# Changing a minibinder against a Hahella YCII-related domain-containing protein

The target, a YCII-related domain-containing protein from Hahella or one domain of it: MQYMLLIHHDKSWPDSSVDMEAIFDQHRKLQQLSKSRGHFVAGDRLQGIETATTVRKQNTELVVTDGPFAESKEVFVGYYLMDCENLDEALEYARMIPVPENGGVEVRPVHYSVPRG

The starting binder, 93 residues long: SLDDMTAEEVLRRMESFLEKLRELEDGDRFMIRASKMVLLNYAGRLKKASSTEEERRLVREFEAAVDAAETIRELREALEALLRRYRAAYGES

The predicted pose of the binder on its target:
Amino acid sequence: MQYMLLIHHDKSWPDSSVDMEAIFDQHRKLQQLSKSRGHFVAGDRLQGIETATTVRKQNTELVVTDGPFAESKEVFVGYYLMDCENLDEALEYARMIPVPENGGVEVRPVHYSVPRG
Amino acid sequence: SLDDMTAEEVLRRMESFLEKLRELEDGDRFMIRASKMVLLNYAGRLKKASSTEEERRLVREFEAAVDAAETIRELREALEALLRRYRAAYGES
Repeated sequence: MQYMLLIHHDKSWPDSSVDMEAIFDQHRKLQQLSKSRGHFVAGDRLQGIETATTVRKQNTELVVTDGPFAESKEVFVGYYLMDCENLDEALEYARMIPVPENGGVEVRPVHYSVPRG
Repeated sequence: SLDDMTAEEVLRRMESFLEKLRELEDGDRFMIRASKMVLLNYAGRLKKASSTEEERRLVREFEAAVDAAETIRELREALEALLRRYRAAYGES
């Protein structure tokens, strides 16, 4: 079954104290392990929320605004898609993802996929 | 503390990271973007630790080169140029 690992960080992260190279190394290890087991499907890191544009429906109309959909302290920063036997395997990968204090990884099973174009 | 790194400490970390760049595939877009994040983070630390405008200008030129890079080779070349030029300017101050 495929699982989305949805990565969220505190909006203020990273700050100048963060060891970005250590984070780089942890993601590299996760990708190597999951690929060696045939579980890795995809993963992307998004650009910062300052590059976001949101299309939303308000009063029956579509409105385009600058910025992310939600104004929240935690922001969606990236994801992994893993094809695992069960939730426990997906959670093992989720625990390997480095996250700051108040960050987290939401693990959700995929309901269905749209075929690639 | 990583917040209070000296220029020399940052430069040594960047030199070590250059070796990791040598191990990456040139077309690995995920690792290209991840490497940009690491390099821009170090650039910010180096700019904060810089004591002359020449040093800060070199870092800004590096930041622009990192932003423009599309390959690991380009990132590696930008980093090599910064390390050479910054150390030359740093040794004069």

The site centred on a target helix carrying hydrophobic Met20 and Phe24 beside charged Glu21, Asp25 and Arg28. A loop including Ser16 and Asp19, and strands bearing Gly43, Asp44, Arg45 and Tyr80, completed the surface. The binder met it mainly with its first two helices.

All structures and binding effects described here were computed, not measured. Each step changed the parent sequence, meaning the best binder up to that point.

Step 1. Arg29Asn and Asn41Ile were made together in the binder's second helix. Arg29 had no stable contact, while Asn41 rested against target Met20. The variant's predicted engagement with the target likely intensified, and both changes were kept. Ile41 still met Met20, Asn29 grazed target Asp44 and Arg45, and binder Phe30 traded target Gln31 for Ile7 and Arg45. Removing a positive charge near target Arg45 may have helped, but neither change was tested alone.

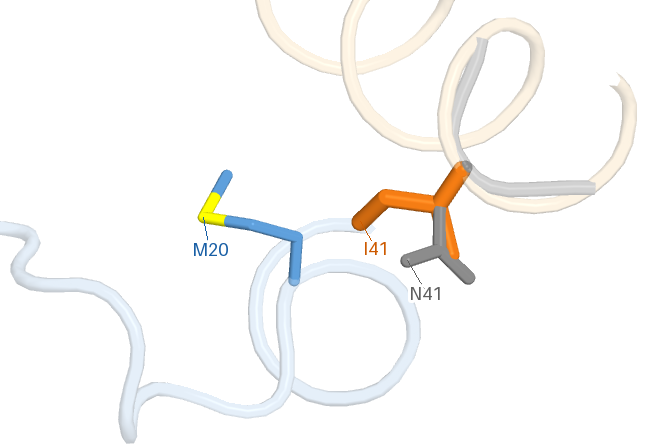
Asn41Ile beside target Met20, with the old binder laid onto the new pose; close-ups show the old side chain in gray, the new one in orange and target residues in blue. The close-ups each come from a single predicted structure, whose polar contacts are dashed; only those that persist from model to model count as bonds in the text.

Step 2. Asp3Ala removed a charge from the binder's opening loop, where Asp3 had no lasting contact in the parent sequence. The predicted binding outcome was a loss, and the change was dropped. Ala3 had no steady partner either, so contacts at this position did not explain the result.

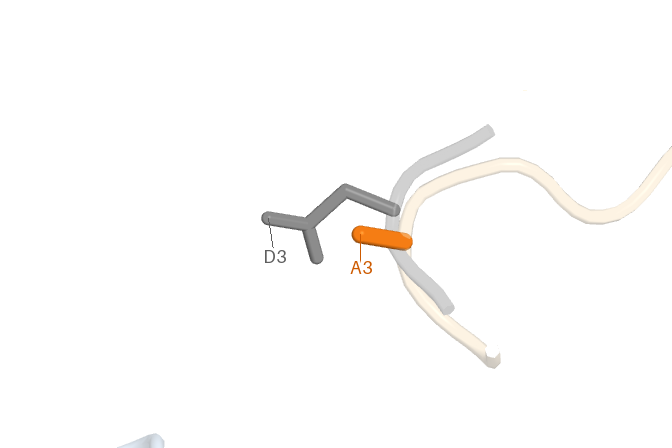
Asp3Ala, with the old binder laid onto the new pose and no target residue near enough to draw.

Step 3. Met37Glu put an acid in the second helix, where methionine had lain against target Met20. The change seemed to hurt modelled binding and was not kept. Glu37 formed a salt bridge with target Arg45 but lost Met20. In this background, the charge pair may not have repaid the lost hydrophobic contact.

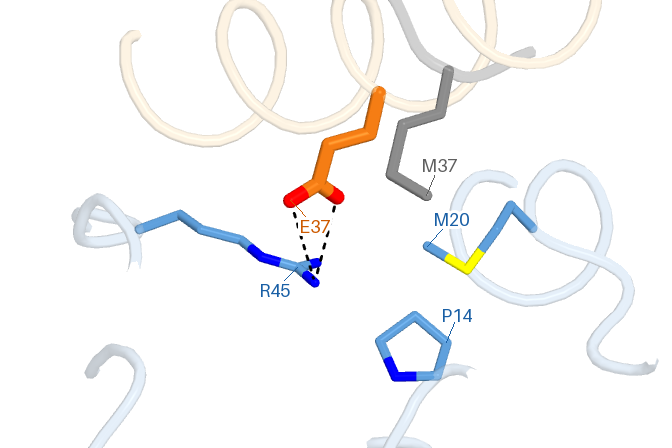
Met37Glu with target Pro14, Met20 and Arg45.

Step 4. Asp28Asn and Val38His altered a loop residue that skimmed target Gln31 and a second-helix residue seated on target Met20 and Glu21. Their predicted effect was to weaken binding greatly, and both were discarded. The variant could not be placed reliably on the target. A larger, more polar ring may have fitted poorly in valine's space, though the loop change could also have mattered.

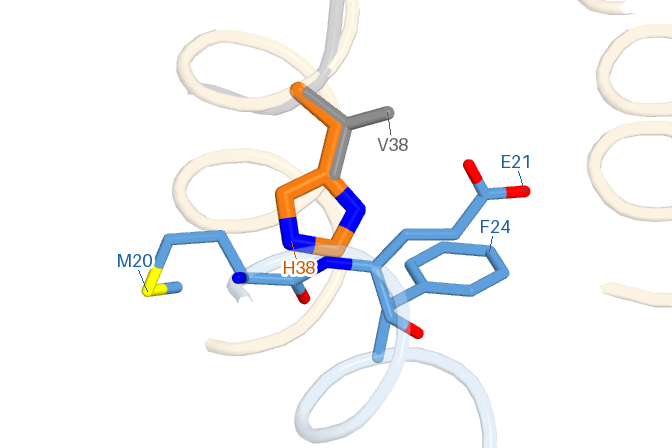
Val38His, with the variant laid onto the earlier design's pose, near target Met20, Glu21 and Phe24.

Step 5. Arg33Gly and Ser35Lys both fell in the second helix. Arg33 had leaned on target Arg45 despite their like charges, and Ser35 had lightly brushed target Phe24. The pair was computed to be strongly affinity-reducing, and the parent sequence stood. No dependable bound structure emerged. A long, charged lysine beside Phe24 was a plausible cause, but this step could not separate the two changes.

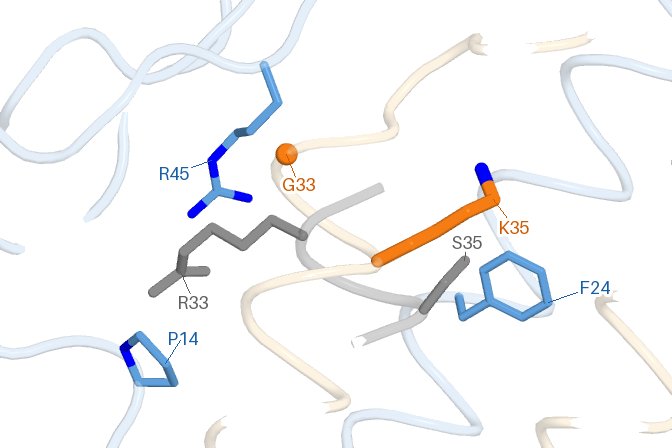
Arg33Gly and Ser35Lys with target Pro14, Phe24 and Arg45.

Step 6. Ala34Leu enlarged a second-helix side chain that had scarcely reached target Met20 and Phe24. Modelled engagement likely intensified, and Leu34 joined the parent sequence. It nestled against target Phe24, His27 and Arg45, suggesting that leucine filled a space between the target's helix and strand that alanine had left open.

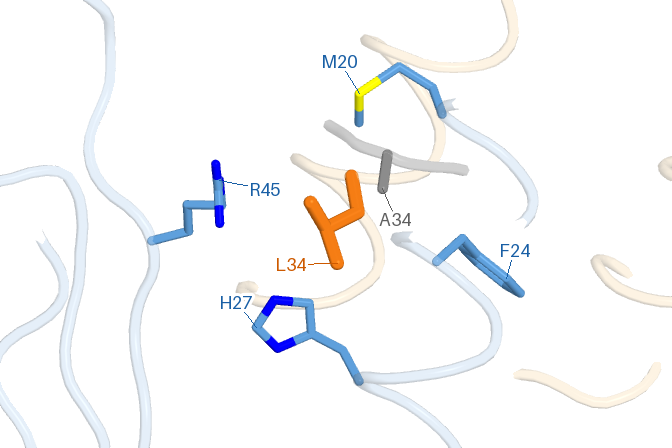
Ala34Leu with target Met20, Phe24, His27 and Arg45.

Step 7. Met37Glu was tried again, now with the reversion Ile41Asn. Met37 had touched target Pro14 and Met20, and Ile41 had touched Met20. Against the parent sequence, the predicted outcome was a gain, and both changes were carried forward. Glu37 lay along target Arg45 as well as forming a salt bridge with it, Asn41 retained Met20, and binder Leu34 reached target Ile23. The contrast with step 3 suggested that glutamate's value depended on its neighbours: Leu34, Asn41 or both.

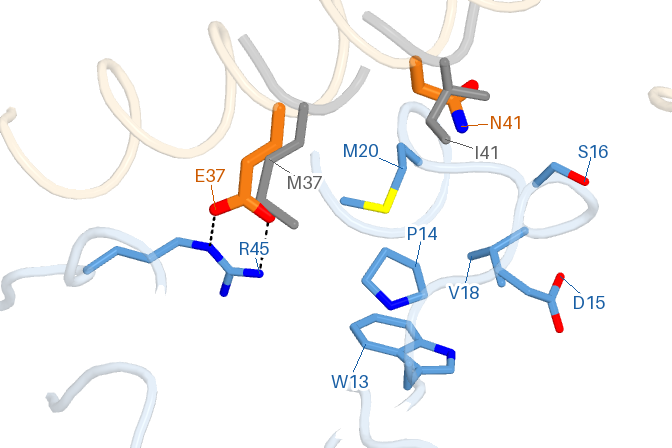
Met37Glu and Ile41Asn with target residues including Pro14, Met20 and Arg45.

Step 8. Arg13Ile, in the first helix, accompanied Val38Phe. Arg13 had only grazed target Asp19 and Glu21, whereas Val38 sat against target Met20, Glu21 and Phe24. The pair seemed to hurt predicted binding badly and was rejected. Ile13 just reached Glu21, Phe38 lost Phe24, and binder Phe17 and Tyr42 lost their contacts with Glu21. The bulky ring may have pushed the surfaces apart, although losing Arg13 could have contributed.

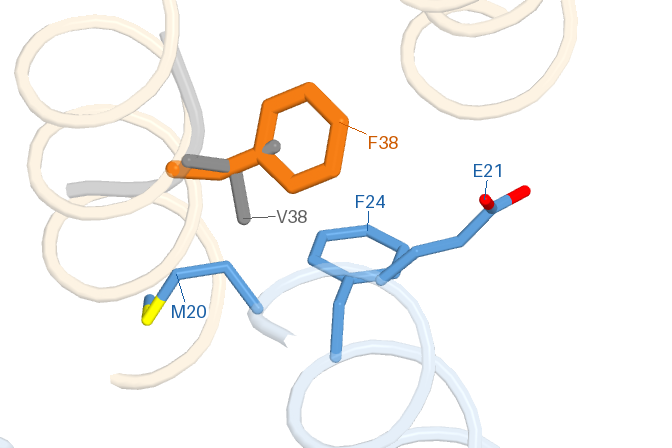
Val38Phe with target Met20, Glu21 and Phe24.

Step 9. Glu23Lys reversed a first-helix charge paired with target Arg28, while Glu37Asp shortened the acid lying along target Arg45. What they did to computed binding was weaken it, so both glutamates stayed. Lys23 found no steady partner, and Asp37 kept its salt bridge without the packing. Either the broken charge pair or the shorter reach could have been responsible.

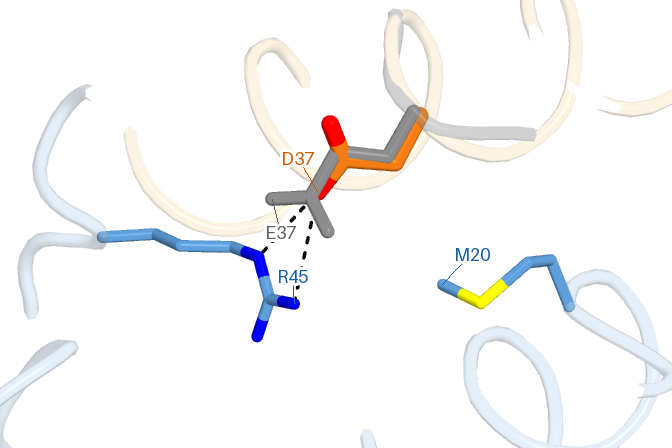
Glu37Asp with target Met20 and Arg45.

Step 10. Asp3Glu lengthened a loop residue then touching target Ser17, and Asp67Ser changed a third-helix residue with no stable target contact. The variant was predicted to be about affinity-neutral and was not adopted. Glu3 touched target Ser16 as well as Ser17, while Ser67 remained unengaged. The extra loop contact apparently counted for little.

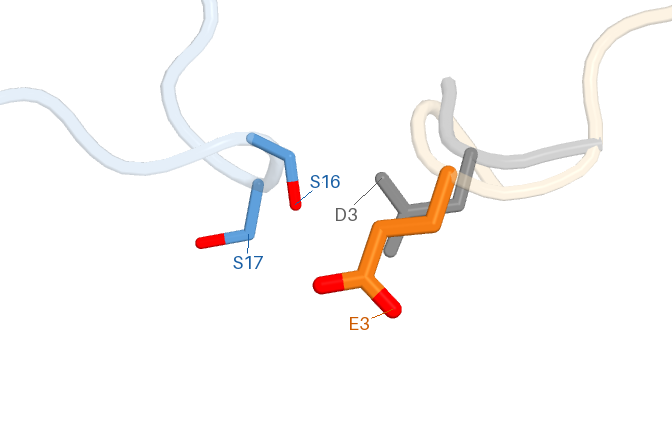
Asp3Glu with target Ser16 and Ser17.

Step 11. Phe30Tyr and Val38Ile each slightly enlarged a second-helix residue. Phe30 had sat among target Ile7, His27, Gly43, Asp44, Arg45 and Tyr80, and Val38 against target Met20, Glu21 and Phe24. Predicted engagement likely faded, and neither change was kept. Tyr30 added hydrogen bonds to Arg45 and the Gly43 backbone, and Ile38 kept valine's partners, but the binder's opening loop lost target Ser17 and Asp19. Burying a hydroxyl or crowding position 38 may have cost more than the new bonds returned.

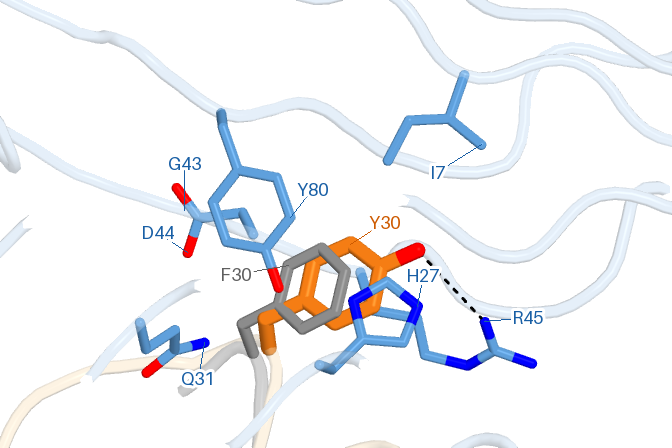
Phe30Tyr with target residues including Ile7, His27, Gly43, Arg45 and Tyr80.

Step 12. Asp28Leu was combined with Arg33His. Asp28 had made glancing contact with target Gln31 and Lys35, while Arg33 stretched along target Arg45, Leu46 and Gln47. The computed outcome was a large loss in binding, leaving the parent sequence unchanged. There was no trustworthy bound structure to explain it. Both variants that replaced Asp28 fared this way, hinting that the acid mattered, but each carried a second change.

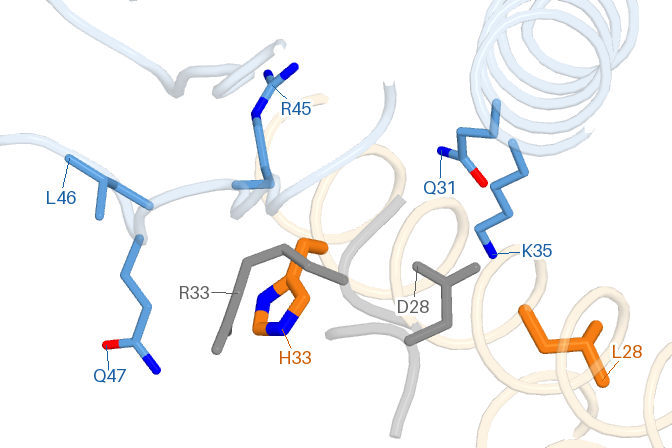
Arg33His and Asp28Leu with target Gln31, Lys35, Arg45, Leu46 and Gln47.

Step 13. Met31Asn put a short polar residue in the second helix, where methionine had spanned target Phe24, His27, Arg28 and Gln31. The change seemed to hurt modelled binding and was set aside. Asn31 offered only a hydrogen bond to Gln31, and the salt bridge from binder Glu23 to target Arg28 disappeared. The polar bond probably could not replace broad nonpolar packing.

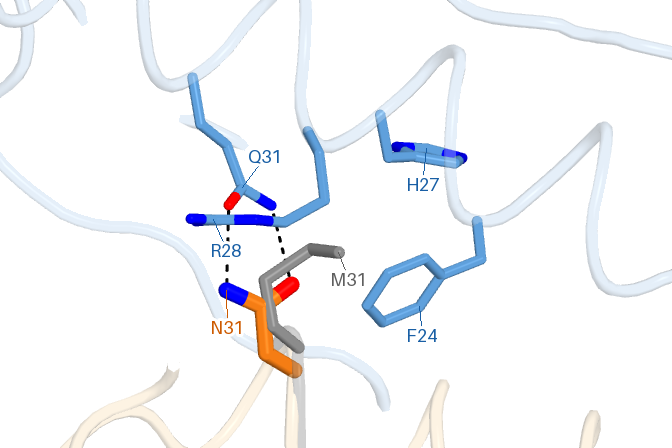
Met31Asn with target Phe24, His27, Arg28 and Gln31.

Step 14. Met31Phe placed an aromatic ring at the same position, where methionine still covered that stretch of target helix. Its expected effect was to weaken binding, so Met31 remained. Phe31 reached the same partners, but binder Phe30 lost target Ile7 and binder Arg33 lost target Leu46. The rigid ring may have displaced neighbours that flexible methionine accommodated.

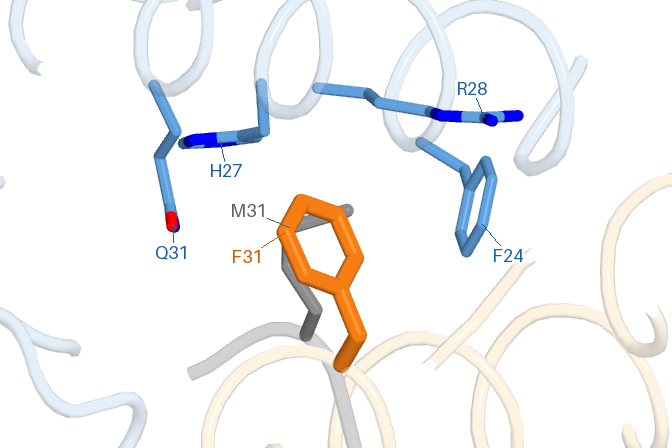
Met31Phe with target Phe24, His27, Arg28 and Gln31.

Step 15. Arg33Gly, now alone, removed the side chain lying along target Arg45, Leu46 and Gln47. It was predicted to be affinity-enhancing and was kept. Gly33 hardly met Arg45, but binder Asn29 gained a hydrogen bond to target Asp44, and the backbones of binder Phe30 and target Gly43 formed another. Shedding bulk and charge may have let the helix settle closer to the strand. This also pointed to Ser35Lys as the problem in step 5, though the parent sequence had differed.

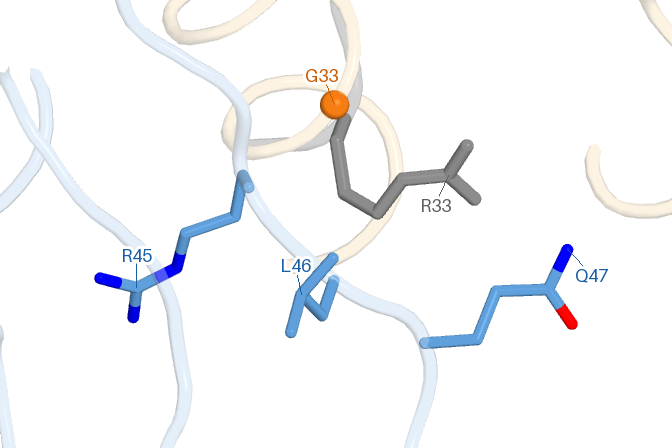
Arg33Gly with target Arg45, Leu46 and Gln47.

Step 16. Lys20Val and Leu24Val shortened residues in the first helix and the following loop. Both had touched target Phe24, and Lys20 had also formed salt bridges with target Glu21 and Asp25 while lying close to target Arg28. Modelled engagement likely faded, and the changes were dropped. Both valines met Phe24, but those salt bridges were gone. Their loss probably outweighed any relief of repulsion from Arg28, though Leu24Val may have shared the blame.

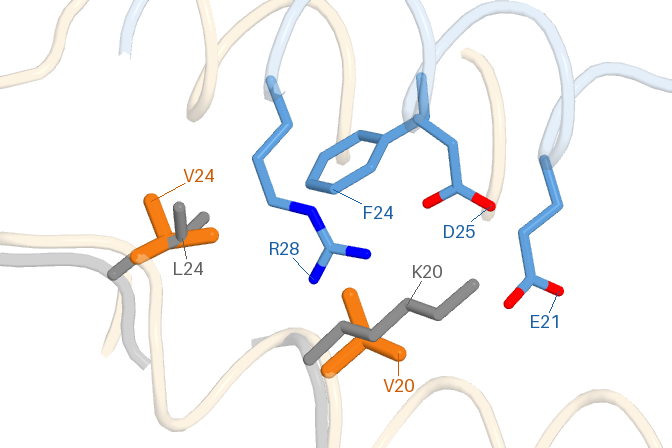
Lys20Val and Leu24Val with target Glu21, Phe24, Asp25 and Arg28.

The best design came from step 15 and was predicted to bind far better than the start, with a confidently modelled interface. It carried Arg29Asn, Arg33Gly, Ala34Leu and Met37Glu, while position 41 had returned to asparagine.

The final sequence: SLDDMTAEEVLRRMESFLEKLRELEDGDNFMIGLSKEVLLNYAGRLKKASSTEEERRLVREFEAAVDAAETIRELREALEALLRRYRAAYGES

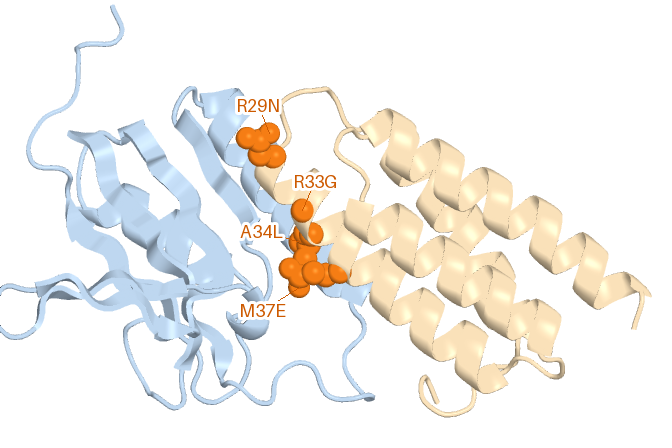
The whole final complex, with the target in pale blue, the binder in pale orange and side chains that differ from the start as orange spheres.

The predictions favored a closely fitted hydrophobic face on the binder's second helix: phenylalanine at 30 against the target's strands, flexible methionine at 31 and leucine at 34 over target Phe24 and His27, and compact valine at 38 beside target Met20. Position 33 did best without a side chain. Around this core, the favored design matched charges, pairing binder Lys20 with target Glu21 and Asp25, binder Glu23 with target Arg28, binder Asp28 with target Lys35 and, given suitable neighbours, binder Glu37 with target Arg45.

The predictions disfavored asparagine or phenylalanine at binder position 31 and alanine at 3. With less certainty, because the changes came in pairs, they also argued against larger residues at 38, tyrosine at 30, lysine at 35, a shorter acid at 37, and removing or reversing the matched charges.